# Binder design against a DUF4143 domain-containing protein

Target sequence: MYLCDVSLSNILSLSENFGNRMENVVFLELLRNVNSNPLMNIYYLKTSQNREIEFVIKERDKIKQLINVTYANEFDSIRRNEWANLLHAKELFKKDNPELIIITWDYEDVKELSWFGKKGKIKFIPLWK

Starting binder: PPPRLVIARVRRRDGRVRRVPAELGEDYVLIRLPPPLLRGSRLEIEVETPKGVLRVVIEAPAQ

Predicted structure:
């Protein structure tokens, strides 16, 4: 088990929900990156169809990355909405051609996925790597 | 069309309210997350739109 921030999660939460812990760790890491680049900001996206993107990285006027976070160790454990929402949001910001990323617990891959004709390459990045 | 720049109100668990930039598109809202999201934060976010008030809750774990 490679959980370098487990003790921090226990300090910040009394919850057994690993999903919430992952989201907080990802946010802290992104916030550190934003502080080093004043042109970058972190947003939360919600669409009119209630689709959510947990973290949107914007540099100046350009959407650079769309990031969802899920506690999963293999592709089949990832809820369809986690990657389908990324494909939907890519269409909203297709001019910027953002990177589509899912932060997982322990699953690393790159897959071309499609949903109702929307296509995109999605990177699956383990939280601890 | 370019998104409308608006202000979202972010309420923390301690009752303090902060105003953050948000961008309102035709089919979406982007809400800028405030830098100090740590320590017992539950973010209740309200965005006034022409169609009404959009409410979002983002919960950061307590210490």
């Amino acid at each position: 088990m490679y959980l370098c921030d487990v003790s921090l999660s226990n300090i910040l939460s009394l919850s057994e929900n690993f999903g919430n812990r992952m989201e907080n760790v990802v946010f802290l890491e992104l916030l550190r990156n934003v502080n080093s680049n004043p042109l970058m900001n972190i947003y939360y996206l919600k669409t009119s169809q209630n689709r959510e993107i947990e973290f949107v990285i914007k540099e100046r006027d350009k959407i650079k990355q769309l990031i969802n976070v899920t506690y999963a160790n293999e592709f089949d454990s990832i809820r369809r909405n986690e990657w389908a929402n990324l494909l939907h949001a890519k269409e909203l910001f297709k001019k910027d051609n953002p990177e589509l990323i899912i932060i997982t617990w322990d699953y690393e891959d790159v897959k071309e996925l499609s949903w109702f004709g929307k296509k995109g390459k999605i990177k699956f990045i383990p939280l601890w790597k | 069309p370019p998104p409308r720049l608006v202000i979202a109100r972010v309420r923390r668990r301690d009752g303090r309210v902060r105003r953050v930039p948000a961008e309102l598109g035709e089919d979406y809202v982007l809400i800028r997350l405030p830098p100090p999201l740590l320590r017992g934060s539950r973010l209740e976010i309200e965005v006034e739109t022409p169609k009404g008030v959009l409410r979002v809750v983002i919960e950061a774990p307590a210490q």

All structures and shifts in binding described here come from computation, not experiment.

## The binder's third strand and tail

Q: Binder Arg32 hydrogen-bonds to target Asn41 and touches Tyr43. Binder Leu33 lies against target Phe27, Ile42, Tyr43, Tyr44 and Phe55, while Ala62 has no steady contact. What follows from Arg32 to Pro, Leu33 to Arg and Ala62 to Glu?

A: The prediction is about level, so the starting design remains the baseline. The binder shifts, and Pro32 loses Asn41. Arg33 keeps leucine's contacts and adds a hydrogen bond to the backbone of target Glu54. Gains and losses may cancel.

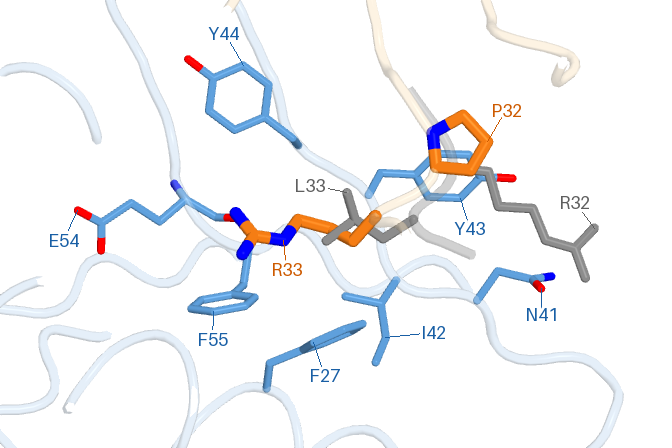
Leu33 to Arg and Arg32 to Pro near target Phe27, Asn41, Tyr43 and Glu54, with old side chains gray, new ones orange and target residues blue. Here and below, any dashes link polar atoms that lie close in one sampled model; only those that persist from model to model count as bonds in the text.

Q: In the binder's fifth strand, Glu59 grazes target Asn24 and Ala60 has no steady partner. How do Glu59 to Asn and Ala60 to Met fare?

A: They rank about the same as the baseline and are dropped. The binder moves, but neither new side chain settles against the target.

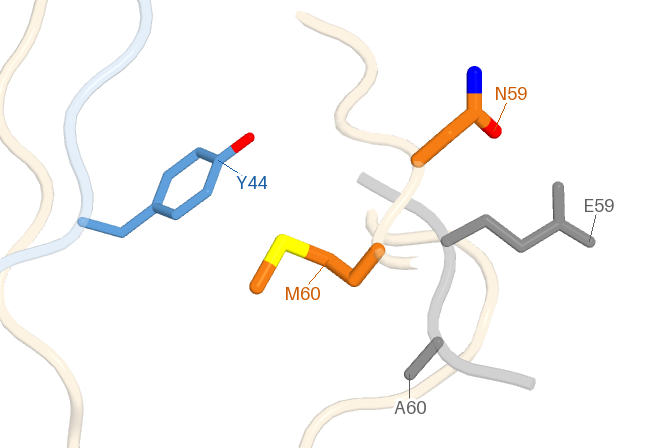
Glu59 to Asn and Ala60 to Met near target Tyr44, with the old binder laid onto the new pose.

Q: Binder Leu30 nestles among target Tyr43, Leu45 and Val56, Arg32 bonds to target Asn41, and Leu37 has no lasting contact. What about Leu30 to Arg, Arg32 to His and Leu37 to Tyr?

A: This variant ranks far lower, and its placement is uncertain. A charge in Leu30's hydrophobic site is a plausible cause, though the other changes may contribute.

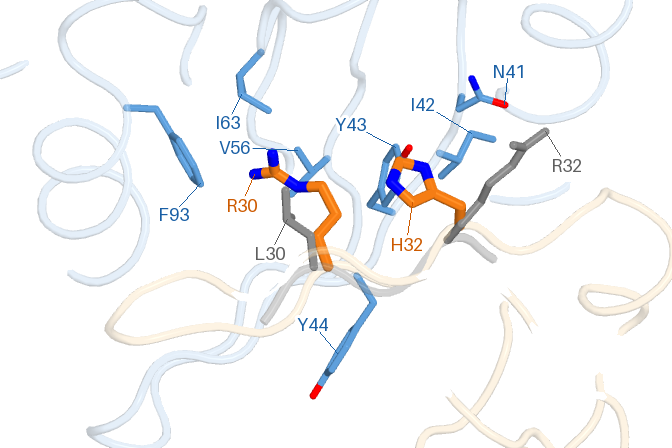
Leu30 to Arg and Arg32 to His near target Asn41, Tyr43 and Val56, with the variant laid onto the earlier pose.

Q: Binder Arg19, in the second strand, has no steady contact, and Glu59 only brushes target Asn24. Do Arg19 to Thr and Glu59 to Asn matter?

A: Little difference is predicted, and the baseline stays. The pose shifts, with neither new residue engaging the target.

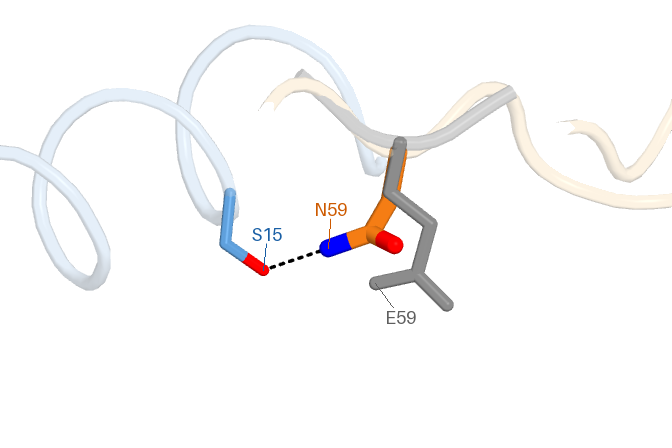
Glu59 to Asn near target Ser15, with the old binder laid onto the new pose.

Q: Binder Ile58 rests on target Tyr44, Glu59 grazes Asn24, and the terminal Gln63 has no steady partner. What happens with Ile58 to Leu, Glu59 to Asn and Gln63 to Phe?

A: The variant comes out ahead in the prediction and becomes the baseline. In a shifted pose, Leu58 keeps Tyr44, Asn59 lightly touches target Asn20 and Glu23, and Phe63 meets target Asn24. Asn59 brought no gain in earlier combinations, which points tentatively to the hydrophobic changes.

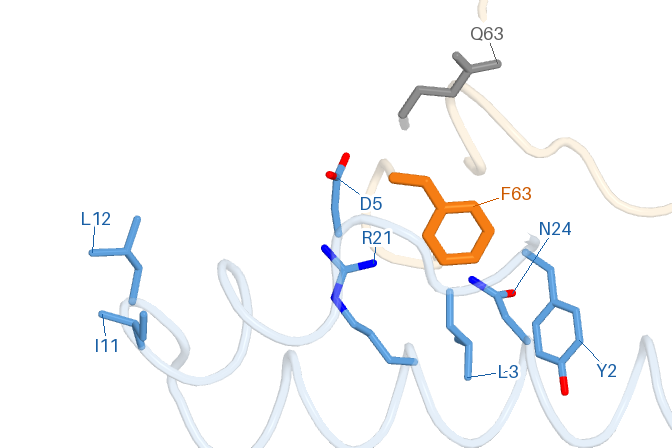
Gln63 to Phe near target Leu3, Arg21 and Asn24.

Q: Binder Leu33, in the loop after the third strand, sits among target Phe27, Ile42, Tyr43, Tyr44 and Phe55, and Phe63 touches Asn24. What do Leu33 to Arg and Phe63 to Gln do?

A: They are expected to help greatly, and both carry forward. Gln63 lets go of the target. Arg33 loses Tyr44 but keeps the other contacts, bonds to the backbone of target Glu54 and forms a salt bridge with its side chain. Arginine's long stem can probably stand in for leucine while its charged tip reaches the acid. That bridge was absent from the first Arg33 variant, so context seems to matter.

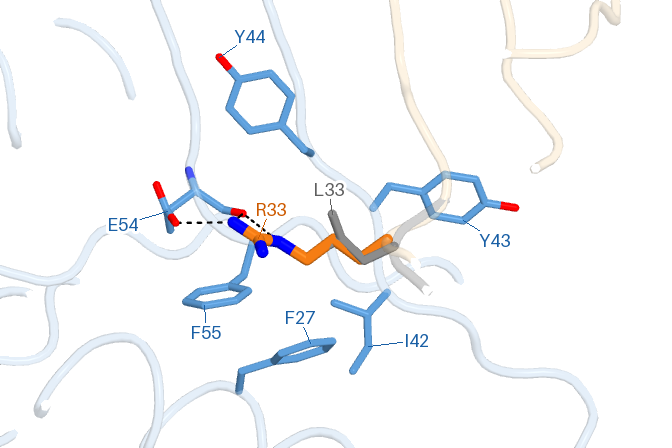
Leu33 to Arg among target Phe27, Ile42, Tyr43, Glu54 and Phe55.

## The paired strands and their flanks

Q: Binder Arg32 contacts target Asn41 and Tyr43, while Glu46, in the fourth strand, has no steady partner. How do Arg32 to Leu and Glu46 to Asp rank?

A: Far lower, with no reliable binding mode predicted. Leucine cannot make arginine's side-chain hydrogen bond, but the Pro32 variant lost that bond and held level, so this is at best a partial explanation. Aspartate, a poor strand former, might also unsettle the fold.

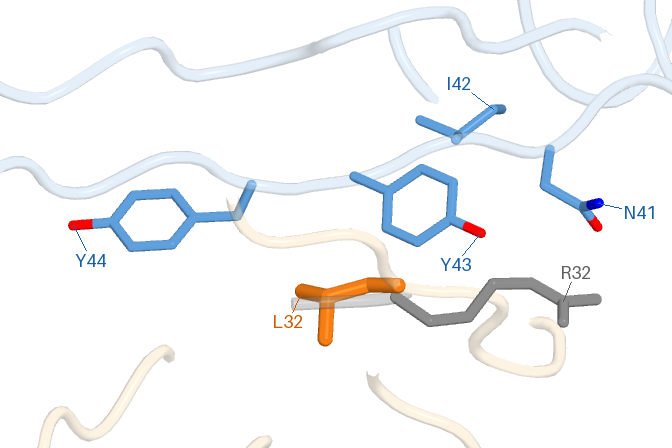
Arg32 to Leu near target Asn41 and Tyr43, with the variant laid onto the earlier pose.

Q: Binder Tyr28 leans on target Leu45, Leu92 and Phe93, and Ile31 pairs its backbone with target Tyr44. What comes of Tyr28 to Trp and Ile31 to Met?

A: The pair is expected to hurt badly. Trp28 adds target Thr47 and Met31 adds side-chain contact with Tyr44, yet binder Arg33 loses its salt bridge and binder Pro36 leaves target Leu31. Extra bulk may nudge the neighbouring loop out of place.

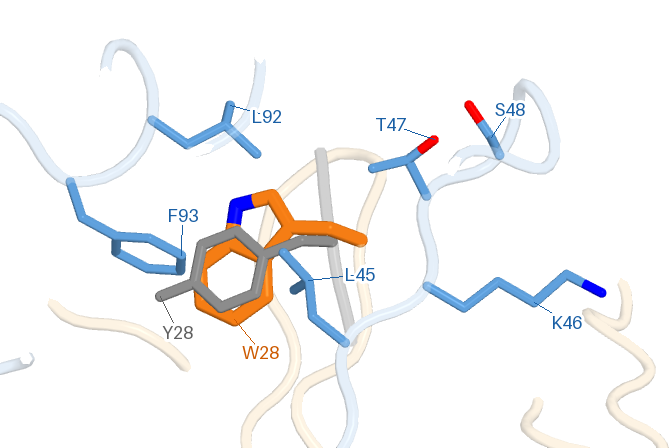
Tyr28 to Trp near target Leu45, Thr47, Leu92 and Phe93.

Q: Binder Glu23 forms a salt bridge with target Lys58, and the backbone of binder Asp27 bonds to target Ser48. What is the effect of Glu23 to Lys and Asp27 to Tyr?

A: The variant falls far behind in the prediction and cannot be placed with confidence. Lys23 would put like charges together, and Tyr27 may suit the binder's loop less well than aspartate.

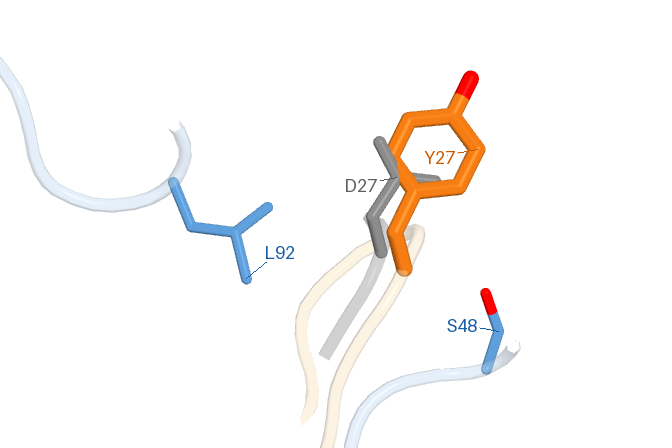
Asp27 to Tyr near target Ser48 and Leu92.

Q: Binder Leu30 sits against target Tyr43, Leu45 and Val56, and Pro61 against the helix bearing target Asn24, Phe27 and Leu28. What if Leu30 to Tyr joins Pro61 to Tyr?

A: It ranks much lower, and the modelled pose is unreliable. Large rings could crowd either site, and replacing proline may loosen the tail.

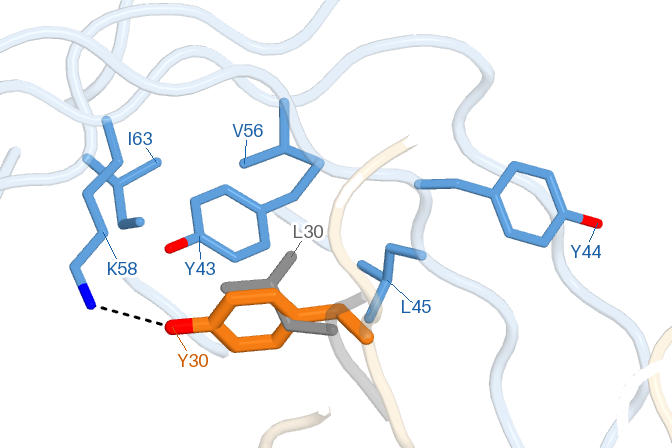
Leu30 to Tyr near target Tyr43, Leu45, Val56 and Lys58.

Q: Binder Arg19 has no steady contact, and Leu54, in the fifth strand, just reaches target Lys46. How do Arg19 to Thr and Leu54 to Val compare with the baseline?

A: They rank higher and form the new baseline. Thr19 stays clear and Val54 still only grazes Lys46, but binder Arg55 gains a backbone hydrogen bond to that lysine. Both new residues are beta-branched and favor strands, so they may steady the sheet. Thr19 brought no gain earlier, hinting at Val54 without isolating it.

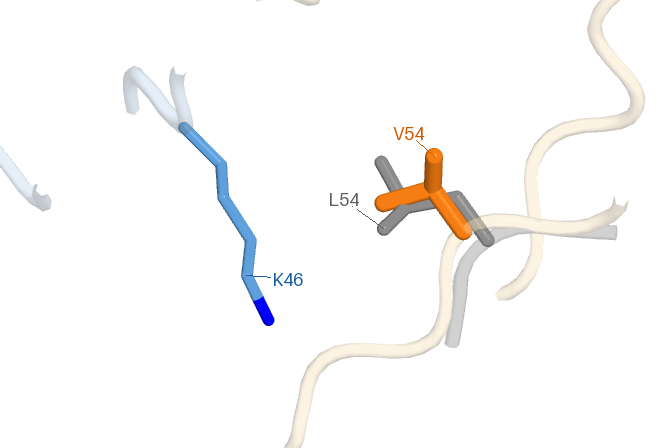
Leu54 to Val beside target Lys46.

## The middle of the interface and adjoining loops

Q: Binder Val29 pairs its backbone with target Lys46 and touches that residue, while Leu30 meets target Tyr43, Leu45 and Val56. What about Val29 to Tyr with Leu30 to Phe?

A: These changes are expected to hurt considerably. Tyr29 keeps Lys46, Phe30 also reaches target Ile63 and Phe93, and binder Ile31 gains contact with Tyr44. However, binder Tyr28 loses target Leu92 and Arg55 loses its bond to Lys46. The rings seem to win local contact at the expense of overall fit.

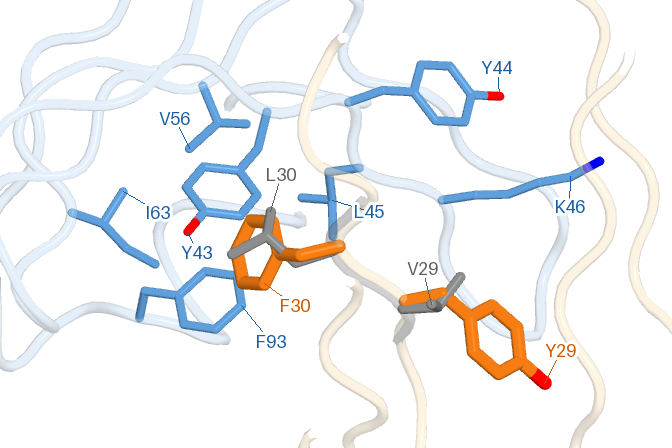
Leu30 to Phe and Val29 to Tyr near target Tyr43, Leu45, Lys46, Ile63 and Phe93.

Q: Binder Arg33 forms a salt bridge with target Glu54, and Arg55 has a backbone bond to target Lys46. Where do Arg33 to Gln and Arg55 to Asn land?

A: Far behind the baseline in the prediction. Gln33 keeps the hydrophobic contacts and hydrogen bonds but loses the salt bridge. Asn55 disengages, and binder Pro61 slips off target Phe27 and Leu28. This fits a role for the charge at 33, although the change at 55 could share the blame.

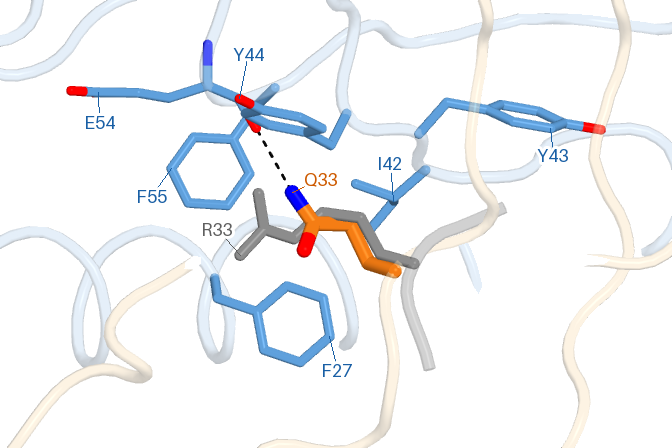
Arg33 to Gln near target Phe27, Glu54 and Phe55.

Q: Binder Val29 and Ile31 pair their backbones with target Lys46 and Tyr44, respectively. What results from Val29 to Thr and Ile31 to Thr?

A: The variant ranks far lower, with no dependable pose. Threonine keeps the branched shape but adds a hydroxyl, so these positions probably need hydrophobic side chains to support the paired strand.

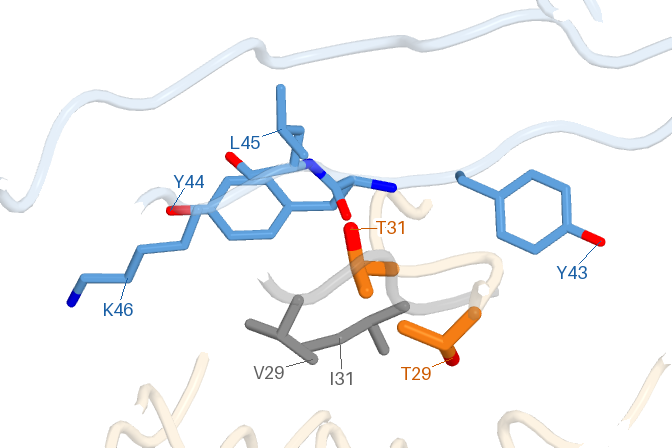
Ile31 to Thr and Val29 to Thr near target Tyr44 and Lys46, with the variant laid onto the earlier pose.

Q: Binder Leu30 lies among target Tyr43, Leu45 and Val56, and Ala62 skims target Leu28. How does Leu30 to Trp with Ala62 to Pro do?

A: It comes out far behind, and the prediction settles on no trustworthy arrangement. Tryptophan is probably too large for the site, and Pro62 could also constrain the tail.

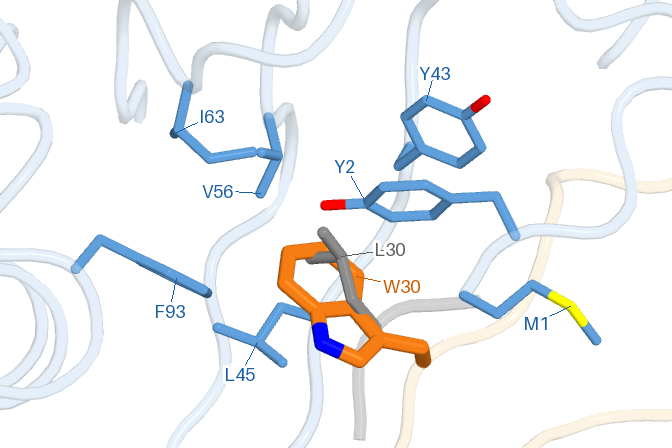
Leu30 to Trp near target Tyr43, Leu45, Val56, Ile63 and Phe93.

Q: Binder Leu30 touches target Tyr43, Leu45 and Val56, and Pro61 touches target Asn24, Phe27 and Leu28. What follows from Leu30 to Glu and Pro61 to Trp?

A: A large loss is predicted, with the binder's position in doubt. Glutamate would bring charge into a hydrophobic site, and tryptophan may not fit against the helix.

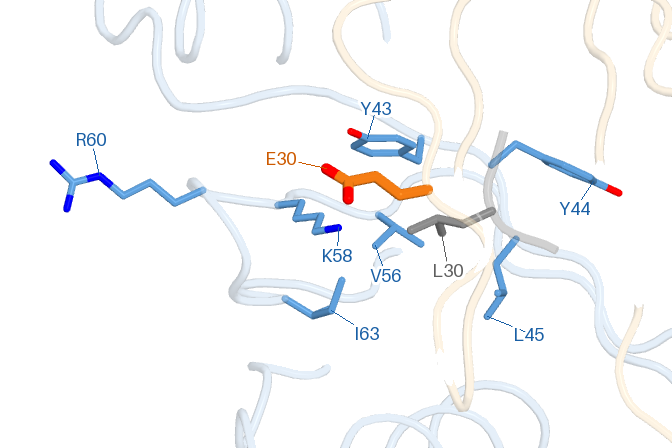
Leu30 to Glu near target Tyr43, Leu45, Val56 and Lys58, with the variant laid onto the earlier pose.

## What this target wants

The best design carries Arg19 to Thr, Leu33 to Arg, Leu54 to Val, Ile58 to Leu and Glu59 to Asn. It ranks far higher than the start, with a confidently predicted interface.

Final binder: PPPRLVIARVRRRDGRVRTVPAELGEDYVLIRRPPPLLRGSRLEIEVETPKGVVRVVLNAPAQ

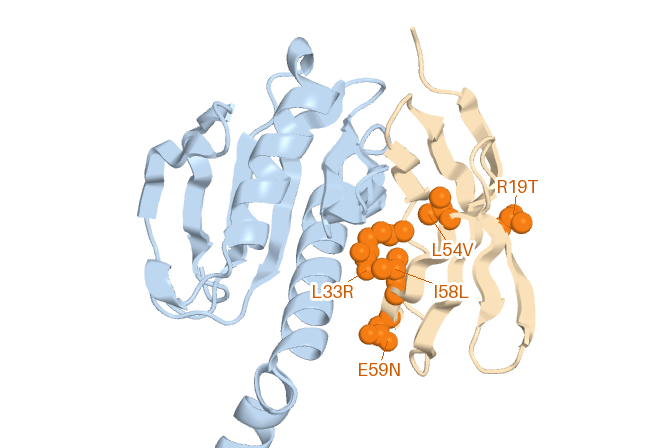
The final complex, with the target pale blue, the binder pale orange and side chains that differ from the start as orange spheres.

The predictions favor a binder strand paired along target Ile42 to Ser48, with Tyr28 against target Leu45, Leu92 and Phe93, and hydrophobic, branched Val29 and Ile31. Position 30 appears to need a medium aliphatic side chain: every variant with a charge or ring there ranks far lower, though each also carries other changes. Arginine suits position 33, lying across hydrophobic residues to reach target Glu54.

Around this core, the favored design keeps binder Glu23 opposite target Lys58 and Arg32 beside target Asn41. Binder Val56 and Leu58 cover target Tyr44, Arg55 bonds to target Lys46 and Asn59 to target Asn20, while Pro36 and Pro61 rest on the helix around target Phe27.

The predictions argue against extra bulk or polarity at binder positions 28 to 31, large rings at 61, and reversing the charge at 23 or removing it at 33. They favor a close fit along the whole strand over additional contacts at any single spot.